# A helical minibinder for a Paraburkholderia phage tail assembly protein

The surface covered by the binder on this Paraburkholderia phage tail assembly protein was a largely helical patch of phenylalanine, methionine and aliphatic side chains, bordered by glutamates, lysines and glutamines. The starting design, an 85-residue minibinder, met it with three helices. All structures and outcomes described here were computed from predicted models of the interface, and none was measured.

Target sequence: MNDFDEEAKKEDPPAELPSEKTIVLRKPITIGAGADQVVYSEITLNEPSVDQIEKFIKKLKGTNEIDAMRYFVALVSGVLPSVIGQMGARDWNDAQEYLQAFFPKSGSPAIGNM

Starting binder sequence: QASAAERLLRRLAPSLSDDFIDELEEILRELEERENDEEEEDDDDDDDDRLEREMRRNAIQFIRRILRALLEAARRLRNSDDDDD

Predicted complex (target, then binder):
């Protein structure tokens, strides 16, 4: 039982930012055909690591926004980018919202301008 | 309560270089340029074109959020008067 406020804050946060999140796909993703077919019914995202963010920035510089985002989601899920590219729009939005929460907005004054 | 961005930026501090900061700023400039080009198009296009532009806009906003968080931390580390020895 610790006296420091840091542990009290751990019990206080909204706690919607776990270190991993499983997204149950509304539209399962099928890869391949025949005997090698693989079906994804869910995707598990993990908190981004420093290495993954660096790779994401490098990808962004070499391609575009959409390809970089797909690659980033693939990095944090351990699932190939081709699978991530087949996610439905709602499932994709859920993934983006989770990952986005790890990067706070640059303060309130930055809304819409900075 | 430390955000993931703050934790990641602390780990990135030894790797932050002028080249890395310049890369981030260059990417932000490109994103702003693309937003301006998007503004020149009226939103009278087909629904399919509108959906594609909306997805790109959302991606740009997300990426800007990441880049701004990284730049603020990098500036703090570079301009903090060496308080973080």

The binder's first helix lay against target V50, I53, F102 and F103, its second against target I57, L60 and K61, and its third against target F56, M69, F72 and their neighbors. Each trial was compared with the parent sequence, meaning the best design up to that point. All substitutions were in the binder.

## The third helix and the edges of the patch

Trial 1 made L67Q, replacing a third-helix leucine that only grazed target I57. The variant was predicted to bind more weakly and was dropped. It could not be placed on the target with confidence, so its contacts offered no explanation. The leucine may have supported hydrophobic packing among the binder's own helices, which a polar amide would do poorly.

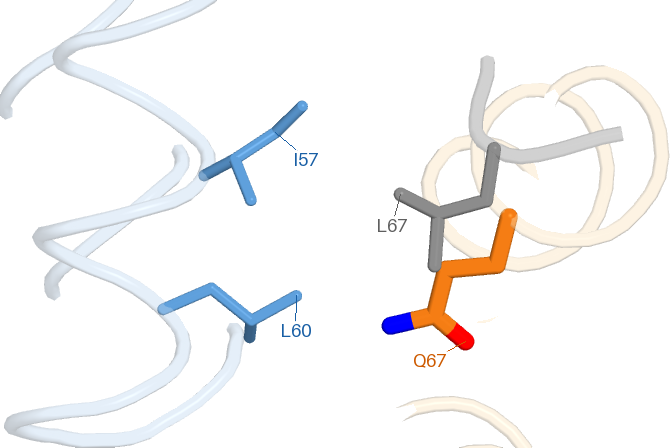
L67Q is shown near target I57 and L60, with the old side chain in gray, the new one in orange and target residues in blue. Dashes in these pictures mark polar contacts in a single prediction; the text counts only contacts that most of the models share.

In trial 2, F62I replaced a ring nestled among target M69, F72, Q96, L99 and Q100. Predicted binding was about the same, and the parent sequence stayed. Isoleucine retained target M69, Q96 and Q100 but no longer reached F72 or L99. A smaller hydrophobic side chain apparently filled enough of this pocket.

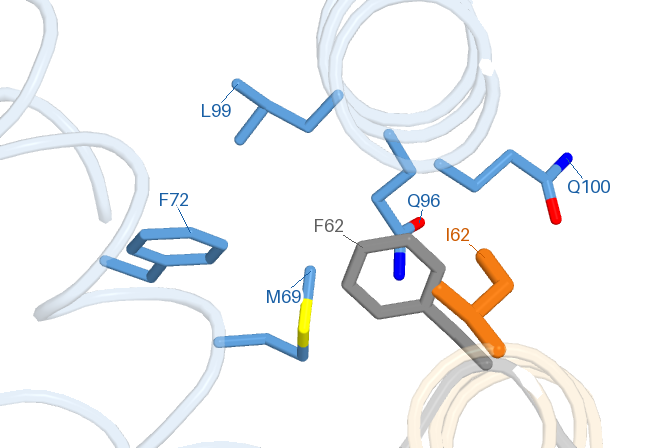
F62I is shown with target M69, F72, Q96, L99 and Q100.

Trial 3, F62L + E72H, changed the same phenylalanine along with a glutamate that brushed target S106. The calculation had no clear preference, and the pair was not kept. Leucine contacted target M69, L99, Q100 and F103, while histidine found no steady partner. The binder also shifted, bringing its M55 against target A89 and W92, which may have offset the loss of the ring.

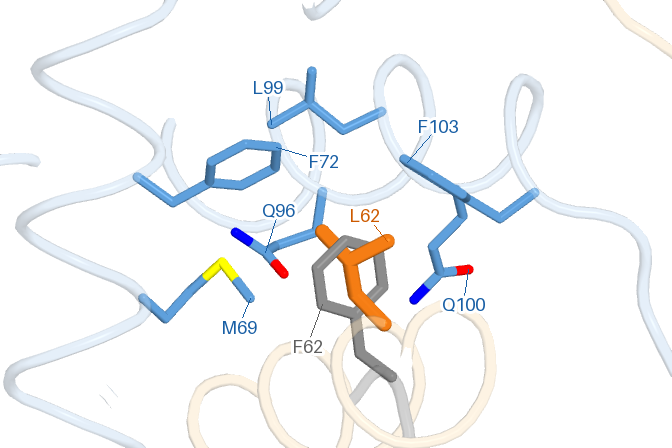
F62L is shown among target M69, F72, Q96, L99, Q100 and F103.

R68V + E72M, in trial 4, removed two charged residues that each lightly touched target S106. Binding was predicted to be essentially unchanged, and neither was retained. Neither new side chain held a contact with the target, so the added hydrophobic surface probably had nothing to cover.

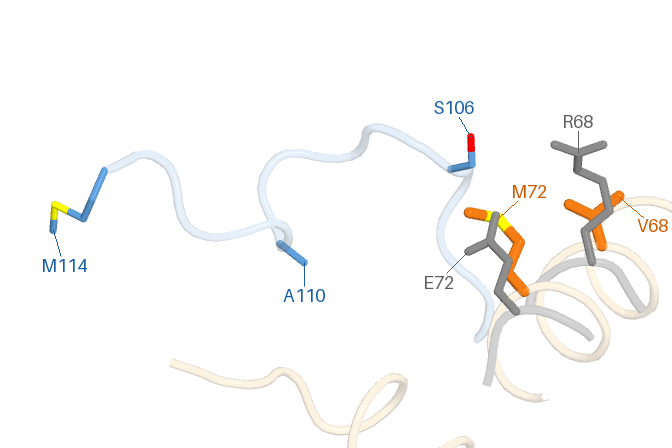
R68V + E72M is shown with target S106, A110 and M114.

Trial 5 made S3Y + R11M near the binder's N-terminus, where the serine rested on target P104 and the arginine on target V50. The pair was neither favored nor disfavored by the calculation and was set aside. Methionine touched target S49 and V50, but tyrosine made no lasting contact, and binder A4 left target F102. Small gains and losses may have cancelled.

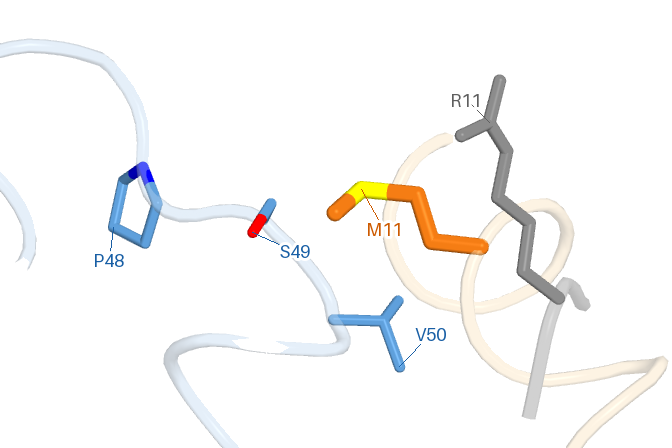
R11M is shown beside target P48, S49 and V50.

## The aromatic center and the surface around target P104

Trial 6, I66M, replaced a binder isoleucine lying against target F56 and F103. The substitution was predicted to strengthen binding and entered the parent sequence. Methionine kept both rings and also reached target F72. Elsewhere, binder A5 gained target P104, while binder I27 and I63 lost target L60 and M69, respectively. The longer, unbranched side chain probably fitted farther into the aromatic cluster, where its polarizable sulfur would be well suited.

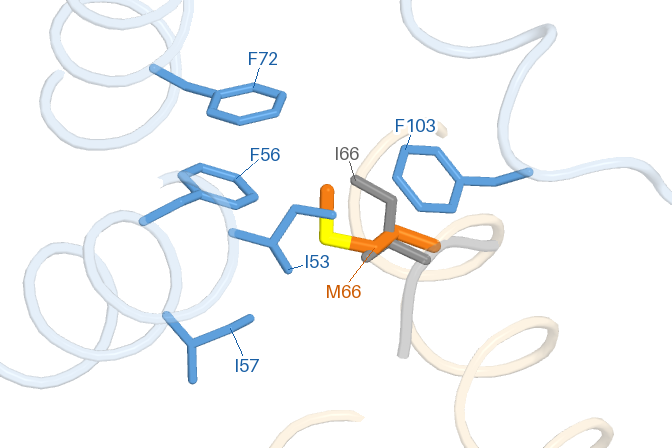
I66M is shown with target I53, F56, I57, F72 and F103.

Trial 7 introduced F62N at a ring that now touched target F56 as well as M69, F72, Q96, L99 and Q100. This design was predicted to bind much more weakly and was discarded. No reliable bound arrangement emerged. Since isoleucine and leucine had been tolerated, the likely problem was a short, polar side chain in a mostly hydrophobic pocket.

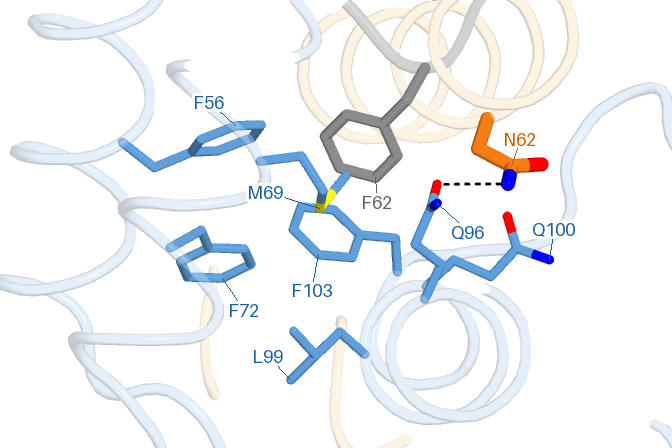
F62N is shown with target F56, M69, F72, Q96, L99, Q100 and F103.

In trial 8, A5P changed an alanine near the start of the first helix that contacted target F102 and P104. The calculation favored it, and it was carried forward with I66M. Proline kept those contacts and added target L17. Binder R10 and R76 also met the target's C-terminal segment, although binder R65 lost a hydrogen bond to the backbone of target Q100. Proline is readily accommodated in a helix's first turn, and its ring may have both steadied that end and filled the adjacent space.

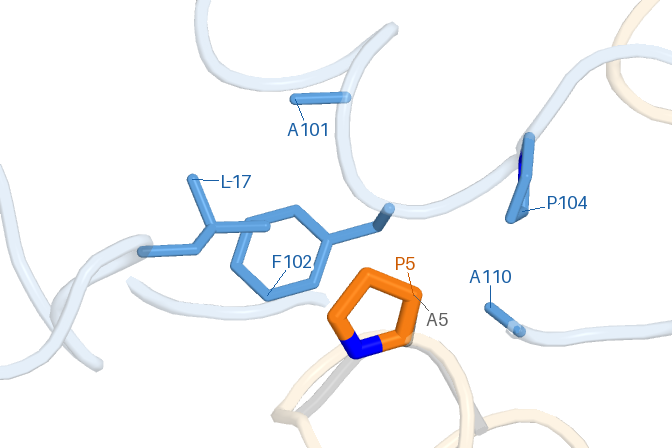
A5P is shown with target L17, A101, F102, P104 and A110.

Trial 9 applied F62N to this new parent sequence, in which the phenylalanine occupied the same pocket. It was strongly disfavored by the calculation and was not kept. Asparagine only skimmed target Q100, and the binder shifted, taking its P5 away from target L17 and P104. A new salt bridge from binder R64 to target E65 apparently could not make up for the vacated pocket.

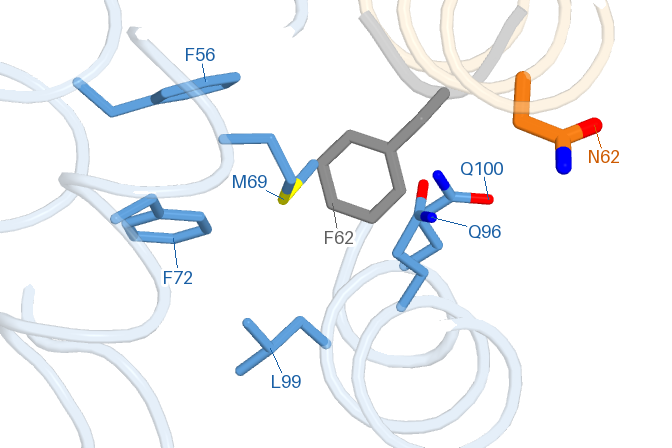
F62N is shown among target F56, M69, F72, Q96, L99 and Q100.

## The rim from target W92 to K105

Trial 10 made M55F + R65Q. The methionine had marginal contact with target I66. The arginine lay along target Q100, F103 and K105, hydrogen bonding to the F103 backbone with its charge near that of K105. Predicted binding hardly moved, and the parent sequence stood. Phenylalanine met target I66 and W92, while glutamine kept the backbone bond, added one to target Q100 and removed the like-charge pairing. Contacts lost at target G112 and M114 may have balanced these gains.

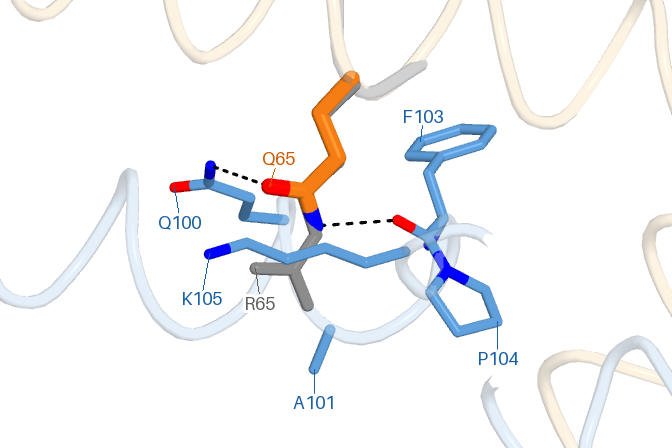
R65Q is shown with target Q100, A101, F103, P104 and K105.

In trial 11, E6A + N58S replaced a glutamate that grazed target A110 and M114 and an asparagine whose backbone hydrogen bonded to target Q96. The variant was predicted to bind about as tightly as the parent sequence and was not adopted. Alanine kept the faint contacts, and serine kept the backbone bond while adding a side-chain bond to target Q96. Competition from water may have made that extra bond worth little.

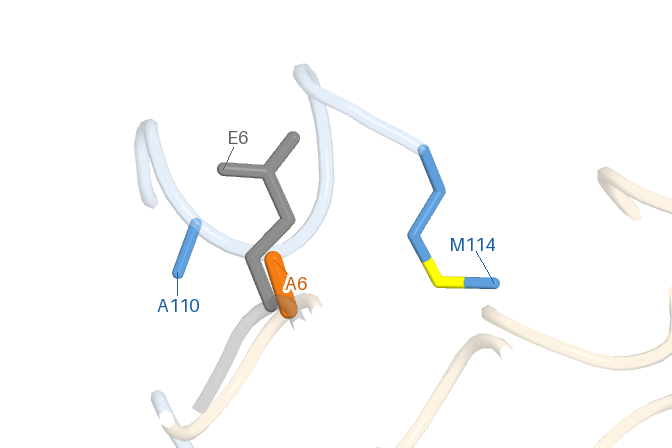
E6A is shown near target A110 and M114.

A69W, in trial 12, enlarged a binder residue that sat against target F103. It made little difference to predicted binding and was left behind. Tryptophan covered target F103 and P104, but binder P5, L8 and R10 lost target L17, F102 and M114, respectively. The large ring seemed to trade existing contacts for new ones.

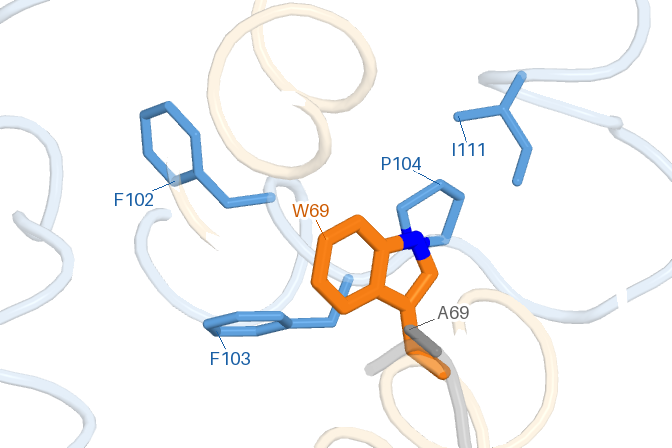
A69W is shown with target F102, F103, P104 and I111.

## The hydrophobic faces of the first and third helices

Trial 13, P5L, replaced the proline that touched target L17, F102 and P104. It was predicted to weaken binding greatly, so proline stayed. Leucine contacted target F103 instead, while binder A4 lost target F102 and binder L8 lost both F102 and F103. This suggested that proline's compact, rigid shape mattered more than hydrophobicity alone in seating the first helix.

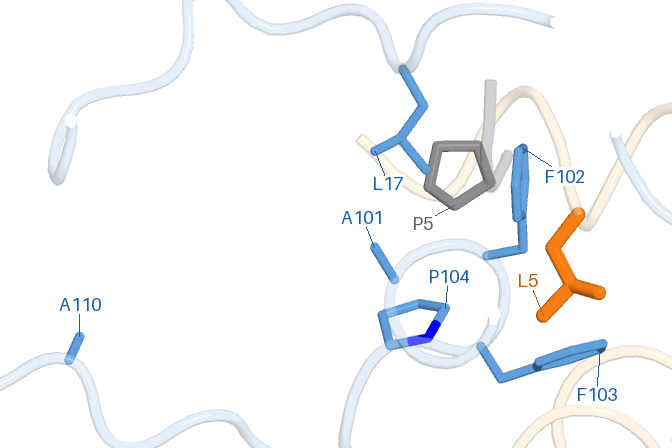
P5L is shown with target L17, F102, F103 and P104 among the surrounding residues.

Trial 14 combined R11L + F62T, removing an arginine that by then formed a salt bridge with target E47 and the ring in the pocket around target F56, F72 and L99. The pair was predicted to bind far more weakly and was dropped. Leucine scarcely reached target V50, and threonine retained only target M69, Q96 and Q100. The substitutions were not separated, but the F62N results and the earlier tolerance of R11M pointed to threonine as the likelier cause.

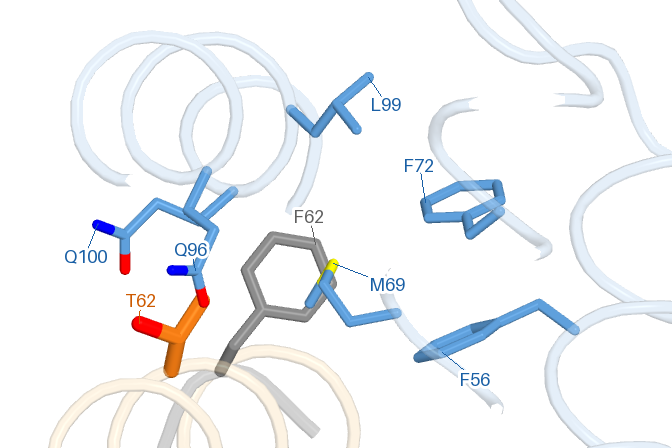
F62T is shown with target F56, M69, F72, Q96, L99 and Q100.

In trial 15, L70Y changed a leucine in slight contact with target I53 and F103. The calculation strongly disfavored it, and it was not retained. Tyrosine pressed against target I53, but binder R10 lost target M114, and binder E72 and R76 lost target I111. The bulkier ring may have disturbed the packing that held the target's C-terminal segment close.

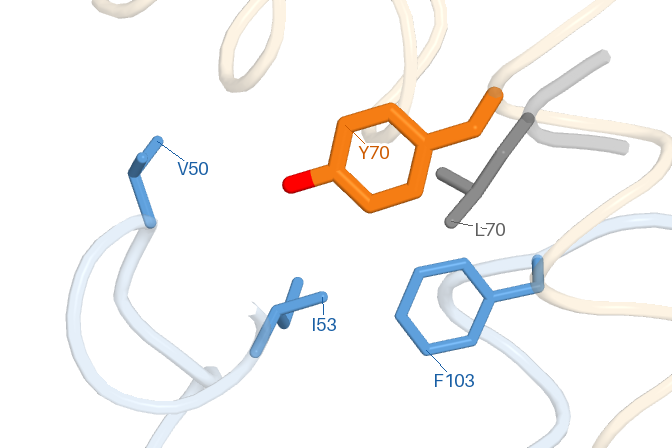
L70Y is shown near target V50, I53 and F103.

## The target's C-terminal segment and polar border

Trial 16 made L9Y at a first-helix leucine tucked against target P104, I111 and M114. Binding was predicted to weaken sharply, and the leucine was kept. Tyrosine had no stable contact with the target, and binder P5, L8 and R10 lost target L17, F102 and M114, respectively. The space probably suited an aliphatic side chain better than a long ring with a polar tip.

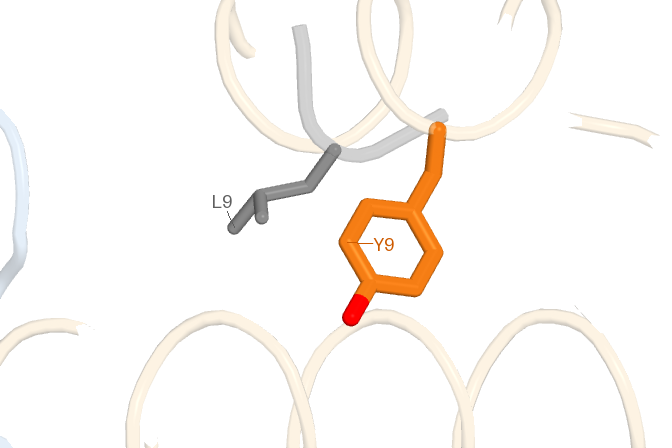
L9Y is shown with the old binder laid onto the new pose and no target residue close enough to be drawn.

Trial 17, E6Q + L70I, changed two lightly engaged residues, the glutamate beside target A110 and M114 and the leucine beside target I53 and F103. The design was predicted to bind more tightly and became the parent sequence. Glutamine rested against target A110 and hydrogen bonded to its backbone, while isoleucine only brushed target I53. An amide can donate a hydrogen bond where a carboxylate cannot, which offered a plausible explanation, but neither substitution was tried alone.

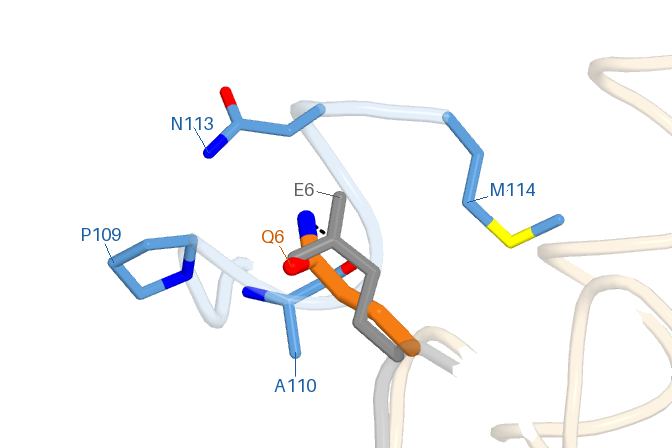
E6Q is shown with target P109, A110, N113 and M114.

In trial 18, R50A + R65Q replaced one arginine with no regular target partner and another lying along target Q100, F103 and K105. The calculation was indifferent, and the pair was not kept. Alanine made no steady contact either, and glutamine again hydrogen bonded to target Q100 and the F103 backbone. The arginine's charge near target K105 had apparently cost little.

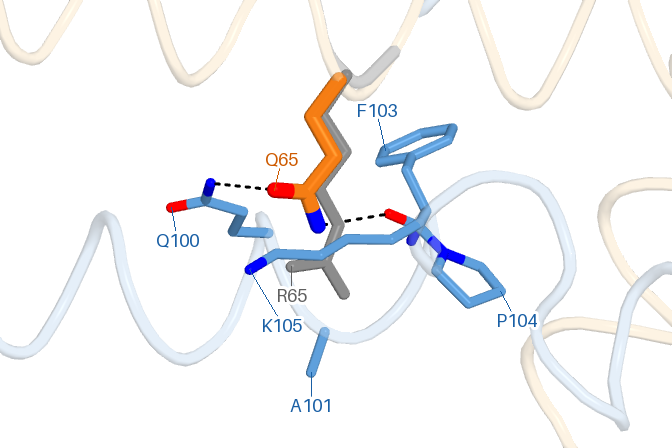
R65Q is shown beside target Q100, A101, F103, P104 and K105.

Trial 19, I27L + R65Q, changed a second-helix isoleucine touching target K61 together with that same arginine beside target K105. Predicted binding stayed level, leaving the parent sequence in place. Leucine reached target L60 as well as K61, glutamine repeated its hydrogen bonds, and binder R56 lost target I66. The added contacts seemed too peripheral to matter.

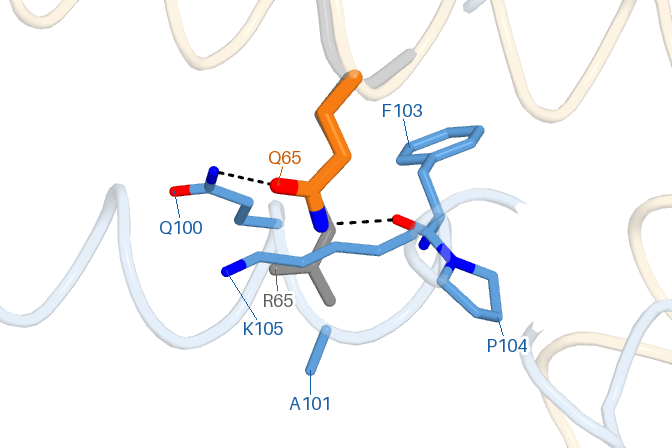
R65Q is shown with target Q100, F103 and K105 and their neighbors A101 and P104.

## The interface as a whole

The best design was that of trial 17, carrying A5P + E6Q + I66M + L70I. It was predicted to bind far more tightly than the starting design, and its interface was modelled with confidence.

Final binder sequence: QASAPQRLLRRLAPSLSDDFIDELEEILRELEERENDEEEEDDDDDDDDRLEREMRRNAIQFIRRMLRAILEAARRLRNSDDDDD

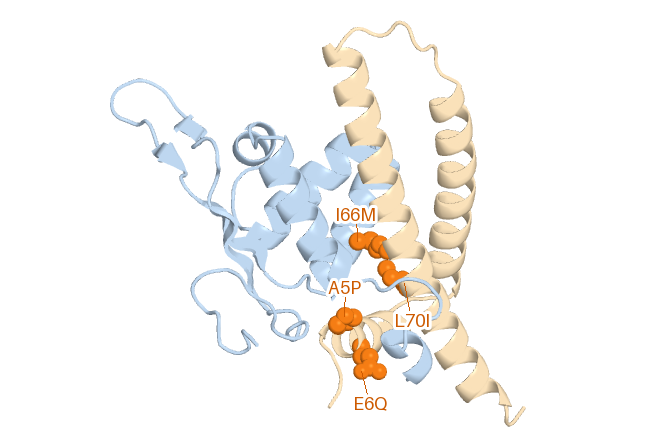
The whole final complex is shown with the target in pale blue, the binder in pale orange and the side chains that differ from the start as orange spheres.

The predictions favored a hydrophobic center, with binder F62, I63 and M66 covering the surface around target F56, F72 and F103. Binder position 62 needed a sizeable nonpolar side chain, with isoleucine and leucine roughly matching phenylalanine in the starting background, and position 66 did better with methionine than isoleucine. On the first helix, the calculation favored proline at position 5, against target L17, F102 and P104, and leucine at position 9, toward target M114. Glutamine at binder position 6 and isoleucine at 70 were favored as a pair. Salt bridges from binder R11 to target E47, and from binder R34 and R56 to target E65, flanked the center, though their individual worth was not tested.

The changes to avoid, according to the predictions, were small polar residues at binder position 62, glutamine at 67, leucine at 5 and tyrosine at 9 or 70. Extra bulk or hydrogen bonds along the rim generally left predicted binding unchanged. The favored designs filled the aromatic center while keeping the first helix seated and the target's C-terminal segment in contact.